Designing an antibody Fv against a Streptomyces YbjN domain-containing protein

A glutamate projecting from a helix marks the binding site on the target, a YbjN domain-containing protein from Streptomyces. Around it lie other acidic side chains, a hydrophobic patch and a loop rich in proline and alanine. The binder is an antibody Fv. All structures and binding effects described here are predicted by computation, and none has been measured in a laboratory.

Target sequence: MPQNPTVLAQGLLNRMGLGAAGAELDAGSPVTLAVGGDRLITIMRVEDTLVLGAAFADHDGEALLREAAPQLQEIVENTPLPAAFAAGSLVLDTDSRPPRLGGHLDPEAVTTSEDVAEALGFLINLLDHTSTQLAPARHDPGRAV

Starting Fv: VH: EVQLVESGGGLIQPGGSLRLSCVVSGFPVNFYSMSWIRQAPGKGLEWVSVIYTSGSIYYADSVKGRFTISRDSSQNTLYLQMNSLRAEDTAVYYCARRIRGLDAWGQGTLVTVSS VL: DIQMTQSPSPLSASVGDRVTITCQASQDIGNKLNWYQQKPGKAPKLLIHDASKLHAGVPSRFSGSGSGTDFTFTISSLQPEDIATYYCQQHYDYPWTFGGGTKVEIK

Here is the predicted structure of the unmutated complex.
């Protein structure tokens, strides 16, 4: 049986030192976390599921994500999704402010807070992939990144 | 075009150390959880360790405290540092990617621990 | 640790036979069981994940069923290339454990 989504998220929040944030999830409010100084992570409860999002926090990262969007979209469409994400749920949303990568978790696959952490780890690593591997502007000495 | 290639195996005396490498191509090593599995000659499969995208790590009890799994995204490589080796660690060591199961495996590298 | 018991081992069958291998877990593992094939001298291959889900590219003669503690792996019509050892593996709790393997041979 799928566990209570707030309980699953609370385990992750506790490990991150944010144990008080669970009440916001129960109220249907997103919890936003700054990670590594330049990344935003969003956790939100929607009915019986968790919805995760990841974005760059700064202007340069936003521009980078938009520039790398075609290559990242190809990855989103063609790379096997980790088991934690529901089929087809991973979305690159370049229209949001900031642009972001996210999806809803599969309640049948996500049974522990570690499963939530694994899903977030994938999103963060995919964002970092855009900054190190996909964006041609970072390899052009005539352009600032 | 997914490929995993292990190296670093060899003959070592009990108490010695080896570091195994698994060079990955076709996907970034930090996109999925990665695992080491071993197989003693003529025996079955034994899970050794897993590293998750989150950085969480788990070990089999038989290797806990002696083995360390790690990865280097810049070299796209998974590692297994093996210390205080024992005769029962003799096996072919496989690296594998885990999505819904261990869906991609290397060819393995043989570690022989013998005096 | 969760013990995984496979039977039979070994198994001899003729080409065209229906082959059934069972795997029993020492506790309820839900559907968190995978099946692997290993041919002599080769790395294992994933055939089935989560008890019954066929991995991409795996022939449809392979199937799996079961939940809880009792799981079944079936080859509907044994082919010569199916000579291999088959392993079940639970991924419900650490340490992940494999069954002892079932070596399938041709009579």
């Amino acid at each position: 049986m799928p566990q209570n989504p707030t309980v699953l998220a609370q385990g992750l929040l506790n490990r991150m030192g944010l144990g008080a944030a669970g009440a916001e999830l129960d109220a249907g409010s997103p919890v936003t976390l700054a990670v590594g100084g330049d990344r935003l992570i969003t956790i939100m409860r929607v009915e019986d599921t968790l919805v995760l999002g990841a974005a760059f926090a700064d202007h340069d990262g936003e521009a980078l994500l938009r520039e790398a969007a075609p290559q990242l979209q190809e990855i989103v469409e063609n790379t096997p999704l980790p088991a934690a994400f529901a089929a087809g749920s991973l979305v690159l949303d370049t229209d949001s402010r900031p642009p972001r990568l996210g999806g809803h978790l599969d309640p049948e696959a996500v049974t522990t807070s570690e499963d939530v952490a694994e899903a977030l780890g994938f999103l963060i690593n995919l964002l970092d992939h855009t900054s190190t591997q996909l964006a041609p502007a970072r390899h052009d000495p005539g352009r600032a990144v | 075009e997914v490929q995993l290639v292990e190296s670093g195996g060899g003959l070592i005396q009990p108490g010695g150390s080896l570091r195994l490498s698994c060079v990955v191509s076709g996907f970034p090593v930090n996109f999925y959880s990665m695992s080491w599995i071993r197989q003693a000659p003529g025996k079955g499969l034994e899970w050794v360790s897993v590293i998750y995208t989150s950085g969480s790590i788990y070990y089999a009890d038989s290797v806990k405290g002696r083995f360390t799994i790690s990865r280097d995204s810049s070299q796209n490589t998974l590692y297994l540092q093996m210390n205080s080796l024992r005769a029962e660690d003799t096996a072919v060591y496989y690296c594998a990617r885990r999505i819904r199961g261990l869906d991609a495996w290397g060819q393995g590298t043989l570690v022989t621990v013998s005096s | 640790d969760i013990q995984m018991t496979q039977s039979p081992s070994p198994l001899s069958a003729s080409v065209g036979d229906r082959v059934t291998i069972t795997c029993q877990a020492s506790q309820d593992i839900g559907n968190k069981l995978n099946w692997y094939q290993q041919k002599p001298g080769k790395a294992p291959k994933l055939l089935i994940h989560d008890a019954s889900k066929l991995h991409a590219g795996v022939p449809s003669r392979f199937s799996g069923s079961g939940s809880g503690t009792d799981f079944t792996f079936t080859i509907s019509s044994l082919q010569p290339e199916d000579i291999a050892t088959y392993y079940c593996q639970q991924h419900y709790d650490y340490p992940w454990t494999f069954g002892g393997g079932t070596k399938v041979e041709i009579k």

Numbering runs sequentially along each chain. Binder residues are labelled heavy or light, and all others belong to the target. The starting Fv serves as the current lead until a variant improves on it.

Trial 1 changes heavy Asn30 to Ser in CDR-H1 and heavy Tyr52 to Arg in CDR-H2. The asparagine touches target Asn125 and hydrogen-bonds to it through its own backbone, while the tyrosine lies against the helical glutamate, Glu118. Relative to the current lead, the pair is predicted to be beneficial for binding, and both mutations are kept. The serine preserves the Asn125 contacts, and the arginine forms salt bridges with Glu114 and Glu118. Matching this acidic surface with a positive charge probably helps, although the trial does not separate the two mutations.

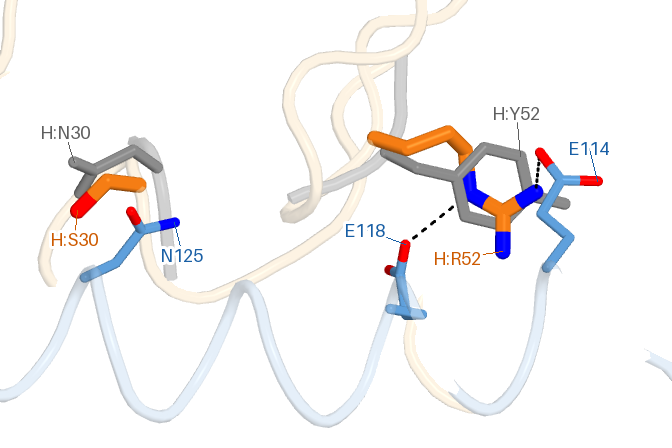
Heavy Tyr52 to Arg and heavy Asn30 to Ser near target Glu114, Glu118 and Asn125, with old side chains in gray, new ones in orange and target residues in blue. Dashes in these pictures mark polar contacts in a single prediction; the text goes by what most predictions agree on, which may be fewer bonds.

Trial 2 changes heavy Ile99 to Asp in CDR-H3 and light Gly30 to Ser in CDR-L1. The isoleucine rests on Pro80 in the target loop, and the glycine makes no lasting contact. Assessed for binding, the variant is predicted to be stronger than the current lead and replaces it. The aspartate sits against Pro82 and Ala83 and hydrogen-bonds to the Ala83 backbone, while light Ser30 finds no regular partner. Elsewhere, heavy Ser33 gains a hydrogen bond to Glu118 and heavy Tyr58 leaves Glu114. A polar anchor on the loop is a plausible source of the gain, though it is not tested alone here.

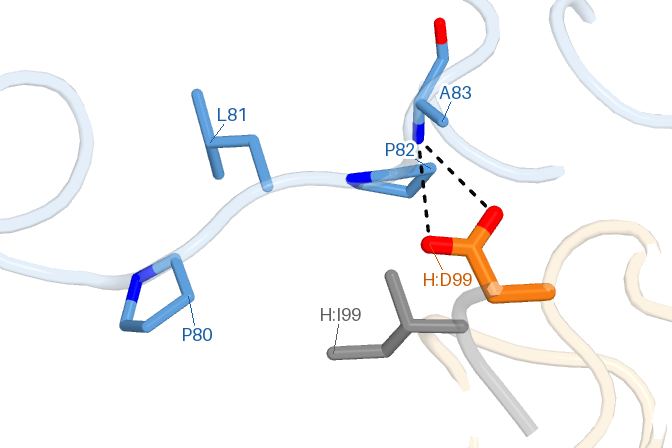
Heavy Ile99 to Asp beside target Pro80, Leu81, Pro82 and Ala83.

Trial 3 changes heavy Ser33 to Leu in CDR-H1 and heavy Arg100 to Met in CDR-H3. The serine hydrogen-bonds to target Glu118, and the arginine touches Ala83 and Ala109. In the model, this variant engages the target far less strongly than the current lead does, and it is dropped. Methionine still reaches both alanines, but leucine only leans on Glu118. Putting a hydrocarbon in place of a carboxylate's hydrogen-bond partner may be costly, although either mutation could contribute.

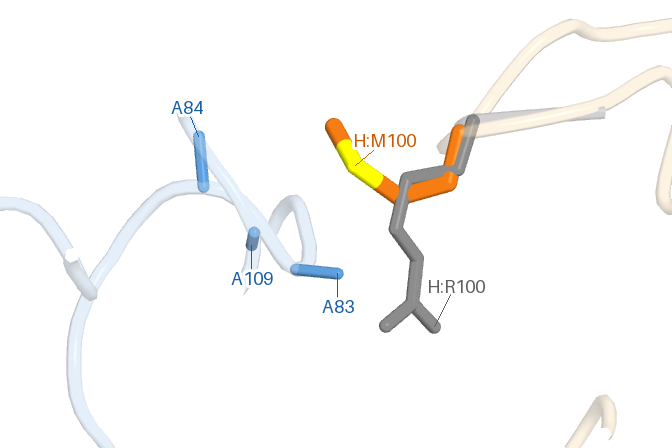
Heavy Arg100 to Met beside target Ala83, Ala84 and Ala109.

Trial 4 changes heavy Ser33 to Pro, again replacing the serine that bonds to target Glu118. Think of this as a downgrade to predicted binding, so the serine stays. Proline touches Glu118 without hydrogen-bonding to it. It has neither a hydroxyl nor a backbone NH, which suggests that the glutamate needs a donor here.

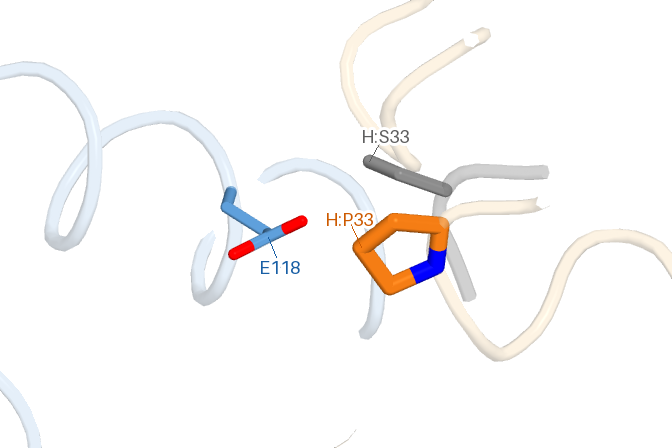
Heavy Ser33 to Pro next to target Glu118.

Trial 5 changes heavy Phe31 to Leu in CDR-H1. The ring lies against Phe122, Leu126 and His129 on the target helix. In this binder, the mutation sharply reduces predicted binding and is discarded. Leucine touches Phe122, Asn125 and Leu126 but no longer reaches His129. Hydrophobicity alone seems insufficient, and the patch probably needs the length and flat face of the ring.

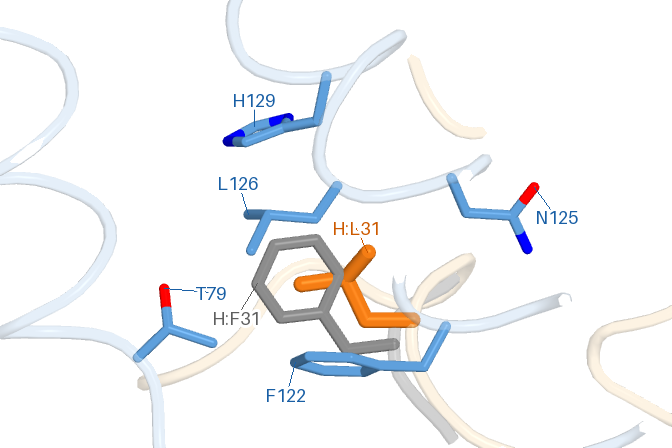
Heavy Phe31 to Leu among target Thr79, Phe122, Asn125, Leu126 and His129.

Trial 6 changes heavy Asp99 to Pro and, in CDR-L2, light Lys53 to Asn. The aspartate holds target Pro82 and Ala83, and the lysine forms a salt bridge with Glu108. The pair is expected to be highly detrimental to binding relative to the current lead, which stands. The Fv shifts, with proline resting on Pro80 and bonding to Ala83 backbone to backbone, while the asparagine loses hold of the target. Losing either the aspartate's anchor or the salt bridge could be responsible.

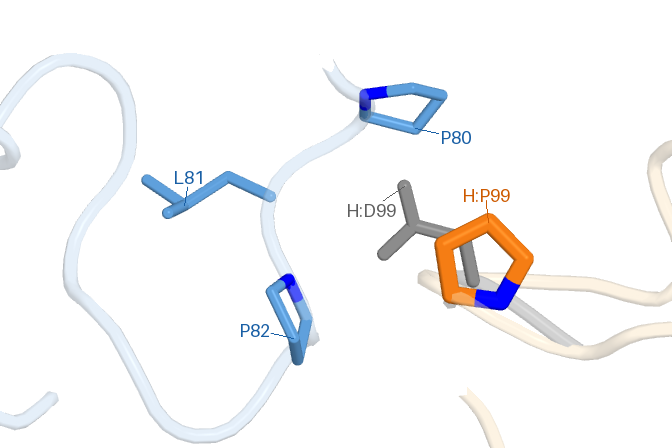
Heavy Asp99 to Pro near target Pro80, Leu81 and Pro82, with the old binder laid onto the new pose.

Trial 7 changes heavy Arg100 to Phe, where the arginine touches target Ala83 and Ala109. When binding is computed, the variant comes out stronger than the current lead and takes its place. The ring keeps both contacts and adds Ala84 and Asp115. Some polar interactions disappear, including the salt bridge from light Lys53 to Glu108. The small alanine side chains probably leave a surface that a broad ring covers well enough to outweigh those losses.

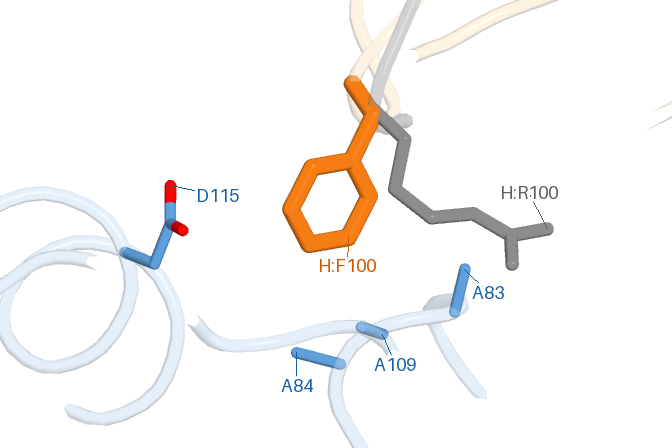
Heavy Arg100 to Phe among target Ala83, Ala84, Ala109 and Asp115.

Trial 8 changes heavy Thr53 to Gln in CDR-H2 and heavy Asp99 to Thr. Heavy Thr53 fits against target Glu118 and Gly121 and hydrogen-bonds to Glu118 and Asn125, while the aspartate bonds to Ala83. The variant is predicted to engage the target far less strongly than the current lead does and is set aside. The Fv cannot be placed reliably, so there are no new contacts to explain the loss or divide it between the mutations.

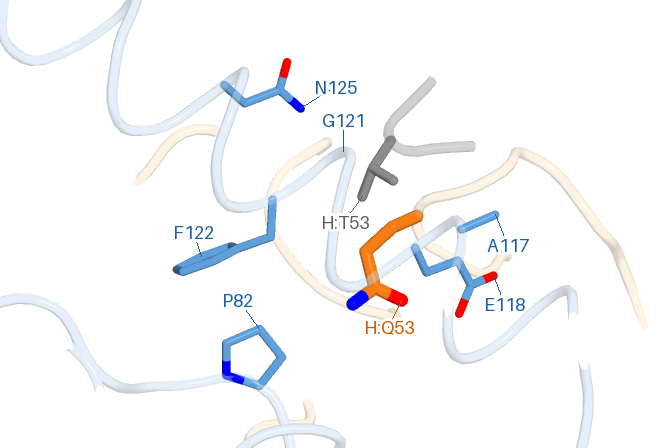
Heavy Thr53 to Gln near target Glu118, Gly121, Phe122 and Asn125.

Trial 9 changes heavy Ser30 to Gly and heavy Asp99 to His. The serine contacts target Asn125, and the aspartate contacts Pro82 and Ala83. This amounts to a large downgrade to modelled binding, and neither mutation is kept. Glycine retains only its backbone hydrogen bond to Asn125. The Fv settles differently, with histidine against Pro80 and bonded to the Leu81 backbone. The altered grip on the loop may matter, as may the flexibility that glycine adds.

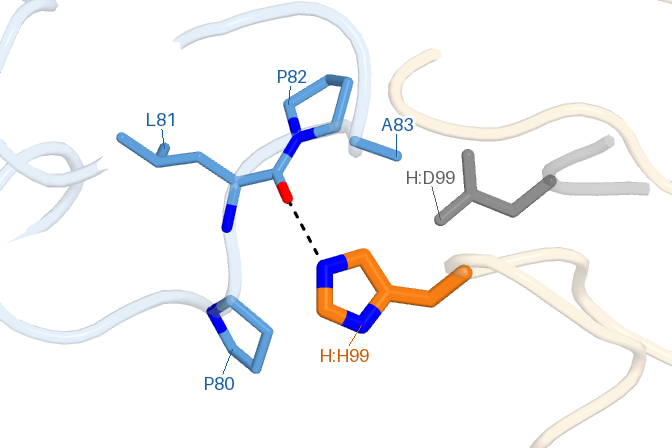
Heavy Asp99 to His beside target Pro80, Leu81, Pro82 and Ala83.

Trial 10 changes heavy Ser33 to Leu and heavy Arg52 to Gly. The serine bonds to target Glu118 through its side chain and backbone, and the arginine pairs with Glu114 and Glu118. Together, the mutations greatly reduce predicted binding and are rejected. Both new residues merely graze Glu118. The likely cost is that the acidic helix loses polar partners, though each mutation's share is unknown.

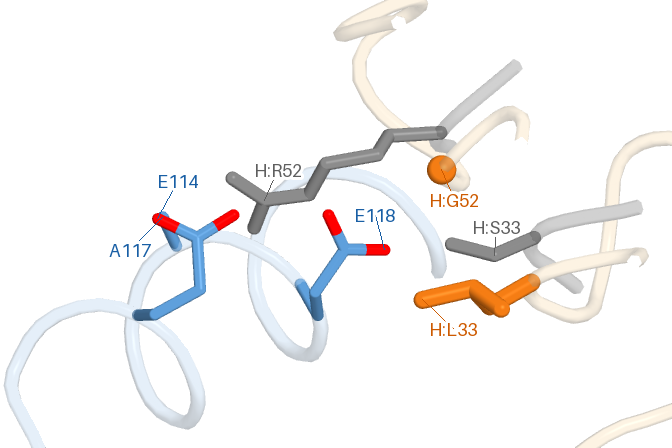
Heavy Arg52 to Gly and heavy Ser33 to Leu near target Glu114, Ala117 and Glu118.

Trial 11 changes only heavy Arg52 to Phe, replacing the partner of target Glu114 and Glu118. Relative to the current lead, this is predicted to be very detrimental to binding, so the arginine remains. The Fv moves, and the ring just brushes Glu118. This supports the inference that the position depends on positive charge, which tyrosine, glycine and phenylalanine all lack.

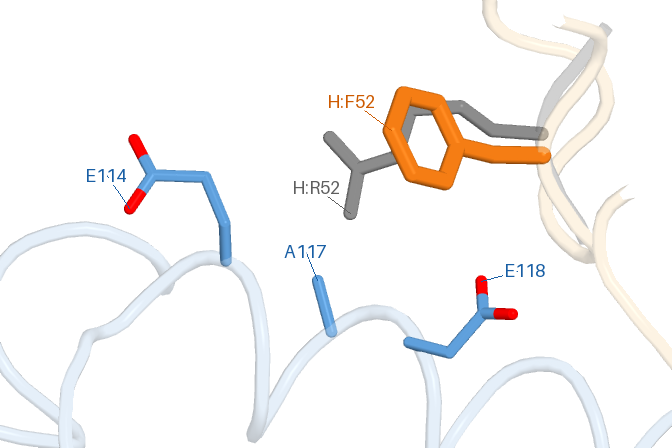
Heavy Arg52 to Phe near target Glu114, Ala117 and Glu118.

Trial 12 changes heavy Asp99 to Ser, where the aspartate touches target Pro82 and bonds to the Ala83 backbone. Assessed against the target, the variant is predicted to bind far less strongly than the current lead and is not adopted. No dependable bound arrangement emerges. The single mutation points to the aspartate itself, perhaps because a carboxylate accepts a hydrogen bond from the backbone better than a neutral group does.

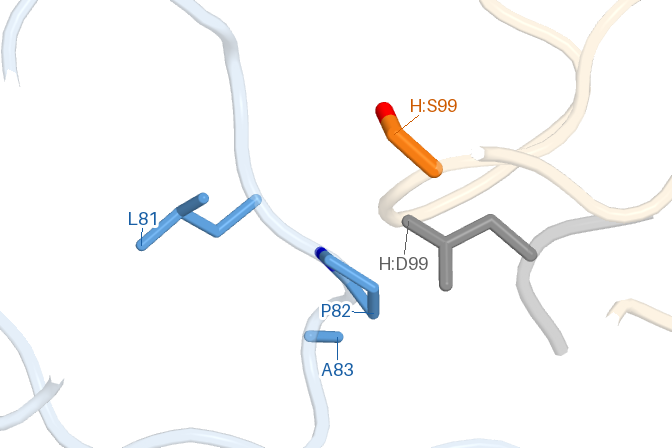
Heavy Asp99 to Ser beside target Leu81, Pro82 and Ala83.

Trial 13 changes heavy Asp99 to Pro and heavy Phe100 back to Arg. The aspartate holds target Pro82 and Ala83, and the ring covers Ala83, Ala84, Ala109 and Asp115. As modelled, the variant engages the target much less strongly than the current lead does and goes no further. In a shifted pose, proline meets Pro80 and the Ala83 backbone, and arginine bonds to the backbones of Leu81, Ala83 and Phe85. These new hydrogen bonds apparently cannot make up for the lost carboxylate and ring.

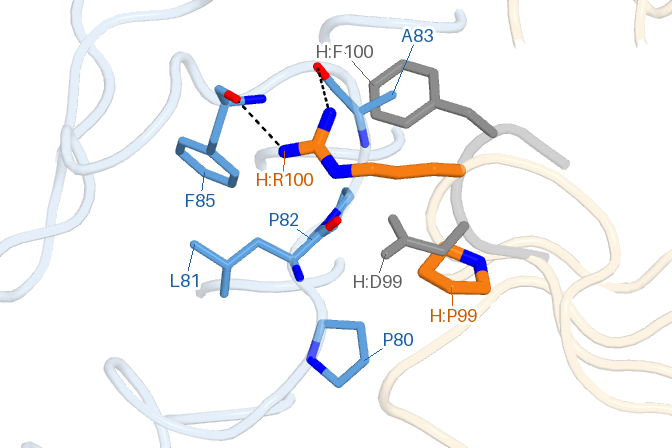
Heavy Phe100 to Arg and heavy Asp99 to Pro near target Pro80, Leu81, Pro82, Ala83 and Phe85, with the old binder laid onto the new pose.

Trial 14 changes heavy Arg52 to Phe and heavy Phe100 to Ile. The arginine bridges target Glu114 and Glu118, and the phenylalanine spans the alanines and Asp115. Think of the pair as a steep downgrade to predicted binding, which leaves the current lead in place. Heavy Phe52 rests on Glu118 without a salt bridge, and heavy Ile100 reaches only Ala83 and Ala109. Light Lys32 also loses its salt bridge to Asp115. Since heavy Arg52 to Phe is very damaging alone, the isoleucine's effect is unclear.

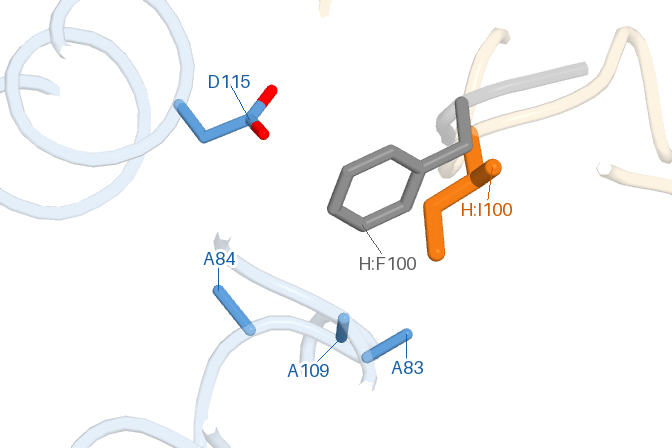
Heavy Phe100 to Ile among target Ala83, Ala84, Ala109 and Asp115.

Trial 15 changes heavy Phe31 to Val and heavy Tyr32 to Lys, both in CDR-H1. The phenylalanine contacts target Thr79, Phe122, Asn125, Leu126 and His129, and the tyrosine rests on Pro82. In this binder, the pair severely reduces computed binding and is discarded. The position of the Fv becomes too uncertain to assign contacts. Lost aromatic packing is a reasonable guess, in line with trial 5.

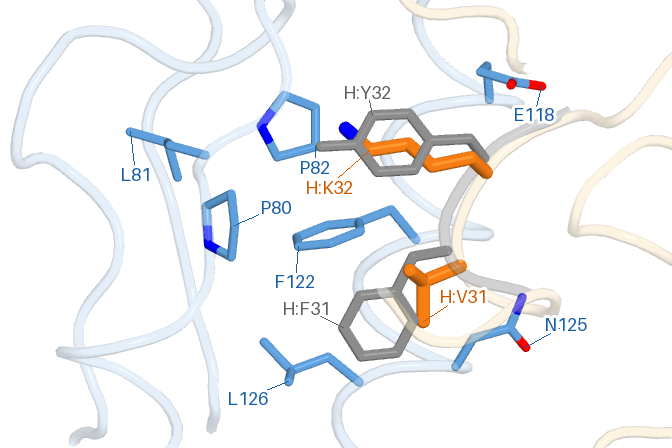
Heavy Phe31 to Val and heavy Tyr32 to Lys near target Pro82, Phe122, Asn125 and Leu126, with the variant laid onto the earlier design's pose.

Trial 16 changes heavy Phe100 to Lys and, in CDR-L1, light Asn31 to Thr. The ring covers target Ala83, Ala84, Ala109 and Asp115, while the asparagine only skims Thr111. The pair is predicted to be detrimental to binding relative to the current lead and is not carried forward. Lysine touches just Ala83 and Ala109, and threonine has no persistent contact. Reduced coverage is the likelier cause, though the light mutation cannot be excluded.

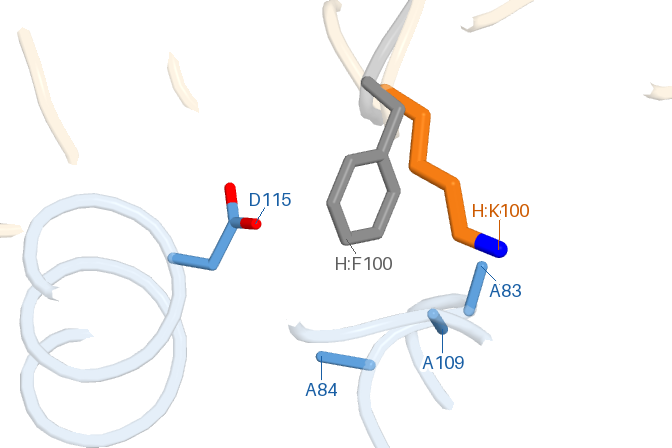
Heavy Phe100 to Lys among target Ala83, Ala84, Ala109 and Asp115.

Trial 17 changes heavy Ser33 to Arg and light Lys53 to Ala. The serine hydrogen-bonds to target Glu118, and the lysine to the Glu108 backbone. On computed binding, the variant is far weaker than the current lead and is dropped. It yields no trustworthy pose, so contacts cannot explain the result. Arginine may be too large for the serine's place despite its suitable charge, but removing the lysine could also matter.

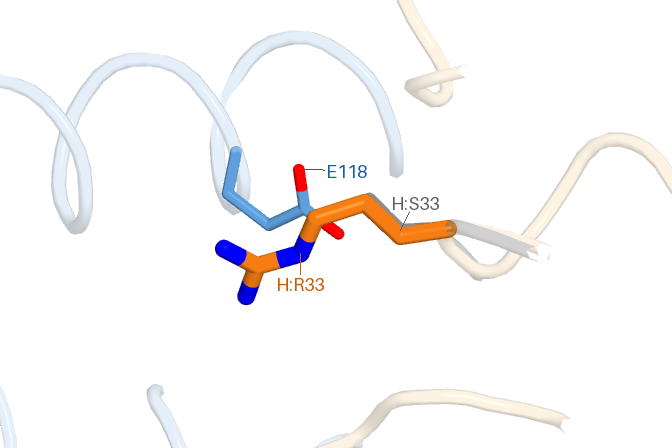
Heavy Ser33 to Arg next to target Glu118, with the variant laid onto the earlier design's pose.

The best design overall comes from trial 7. It carries heavy Asn30 to Ser, heavy Tyr52 to Arg, heavy Ile99 to Asp, heavy Arg100 to Phe and light Gly30 to Ser. Its predicted binding is far better than that of the starting Fv, and its interface is modelled with confidence.

Final Fv: VH: EVQLVESGGGLIQPGGSLRLSCVVSGFPVSFYSMSWIRQAPGKGLEWVSVIRTSGSIYYADSVKGRFTISRDSSQNTLYLQMNSLRAEDTAVYYCARRDFGLDAWGQGTLVTVSS VL: DIQMTQSPSPLSASVGDRVTITCQASQDISNKLNWYQQKPGKAPKLLIHDASKLHAGVPSRFSGSGSGTDFTFTISSLQPEDIATYYCQQHYDYPWTFGGGTKVEIK

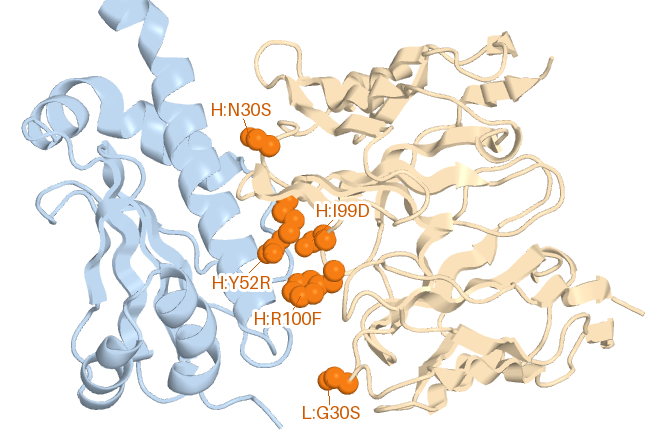
The whole final complex, with the target in pale blue, the binder in pale orange and the side chains that differ from the start as orange spheres.

The predictions favor a binder that grips both the helix and the neighboring loops, mainly through its heavy chain. At target Glu114 and Glu118, they favor a long, positive arginine at heavy 52 and a small hydrogen-bond donor, serine, at heavy 33. Heavy Thr53 also bonds to Glu118, though its role is not tested alone. They favor phenylalanine at heavy 31 for the patch of Phe122, Leu126 and His129, and again at heavy 100 for Ala83, Ala84 and Ala109. At heavy 99, they favor an aspartate bonded to the Ala83 backbone. The changes to avoid are removing the charge at heavy 52 or heavy 99, placing proline or a bulky residue at heavy 33, and trading either phenylalanine for an aliphatic or positively charged side chain.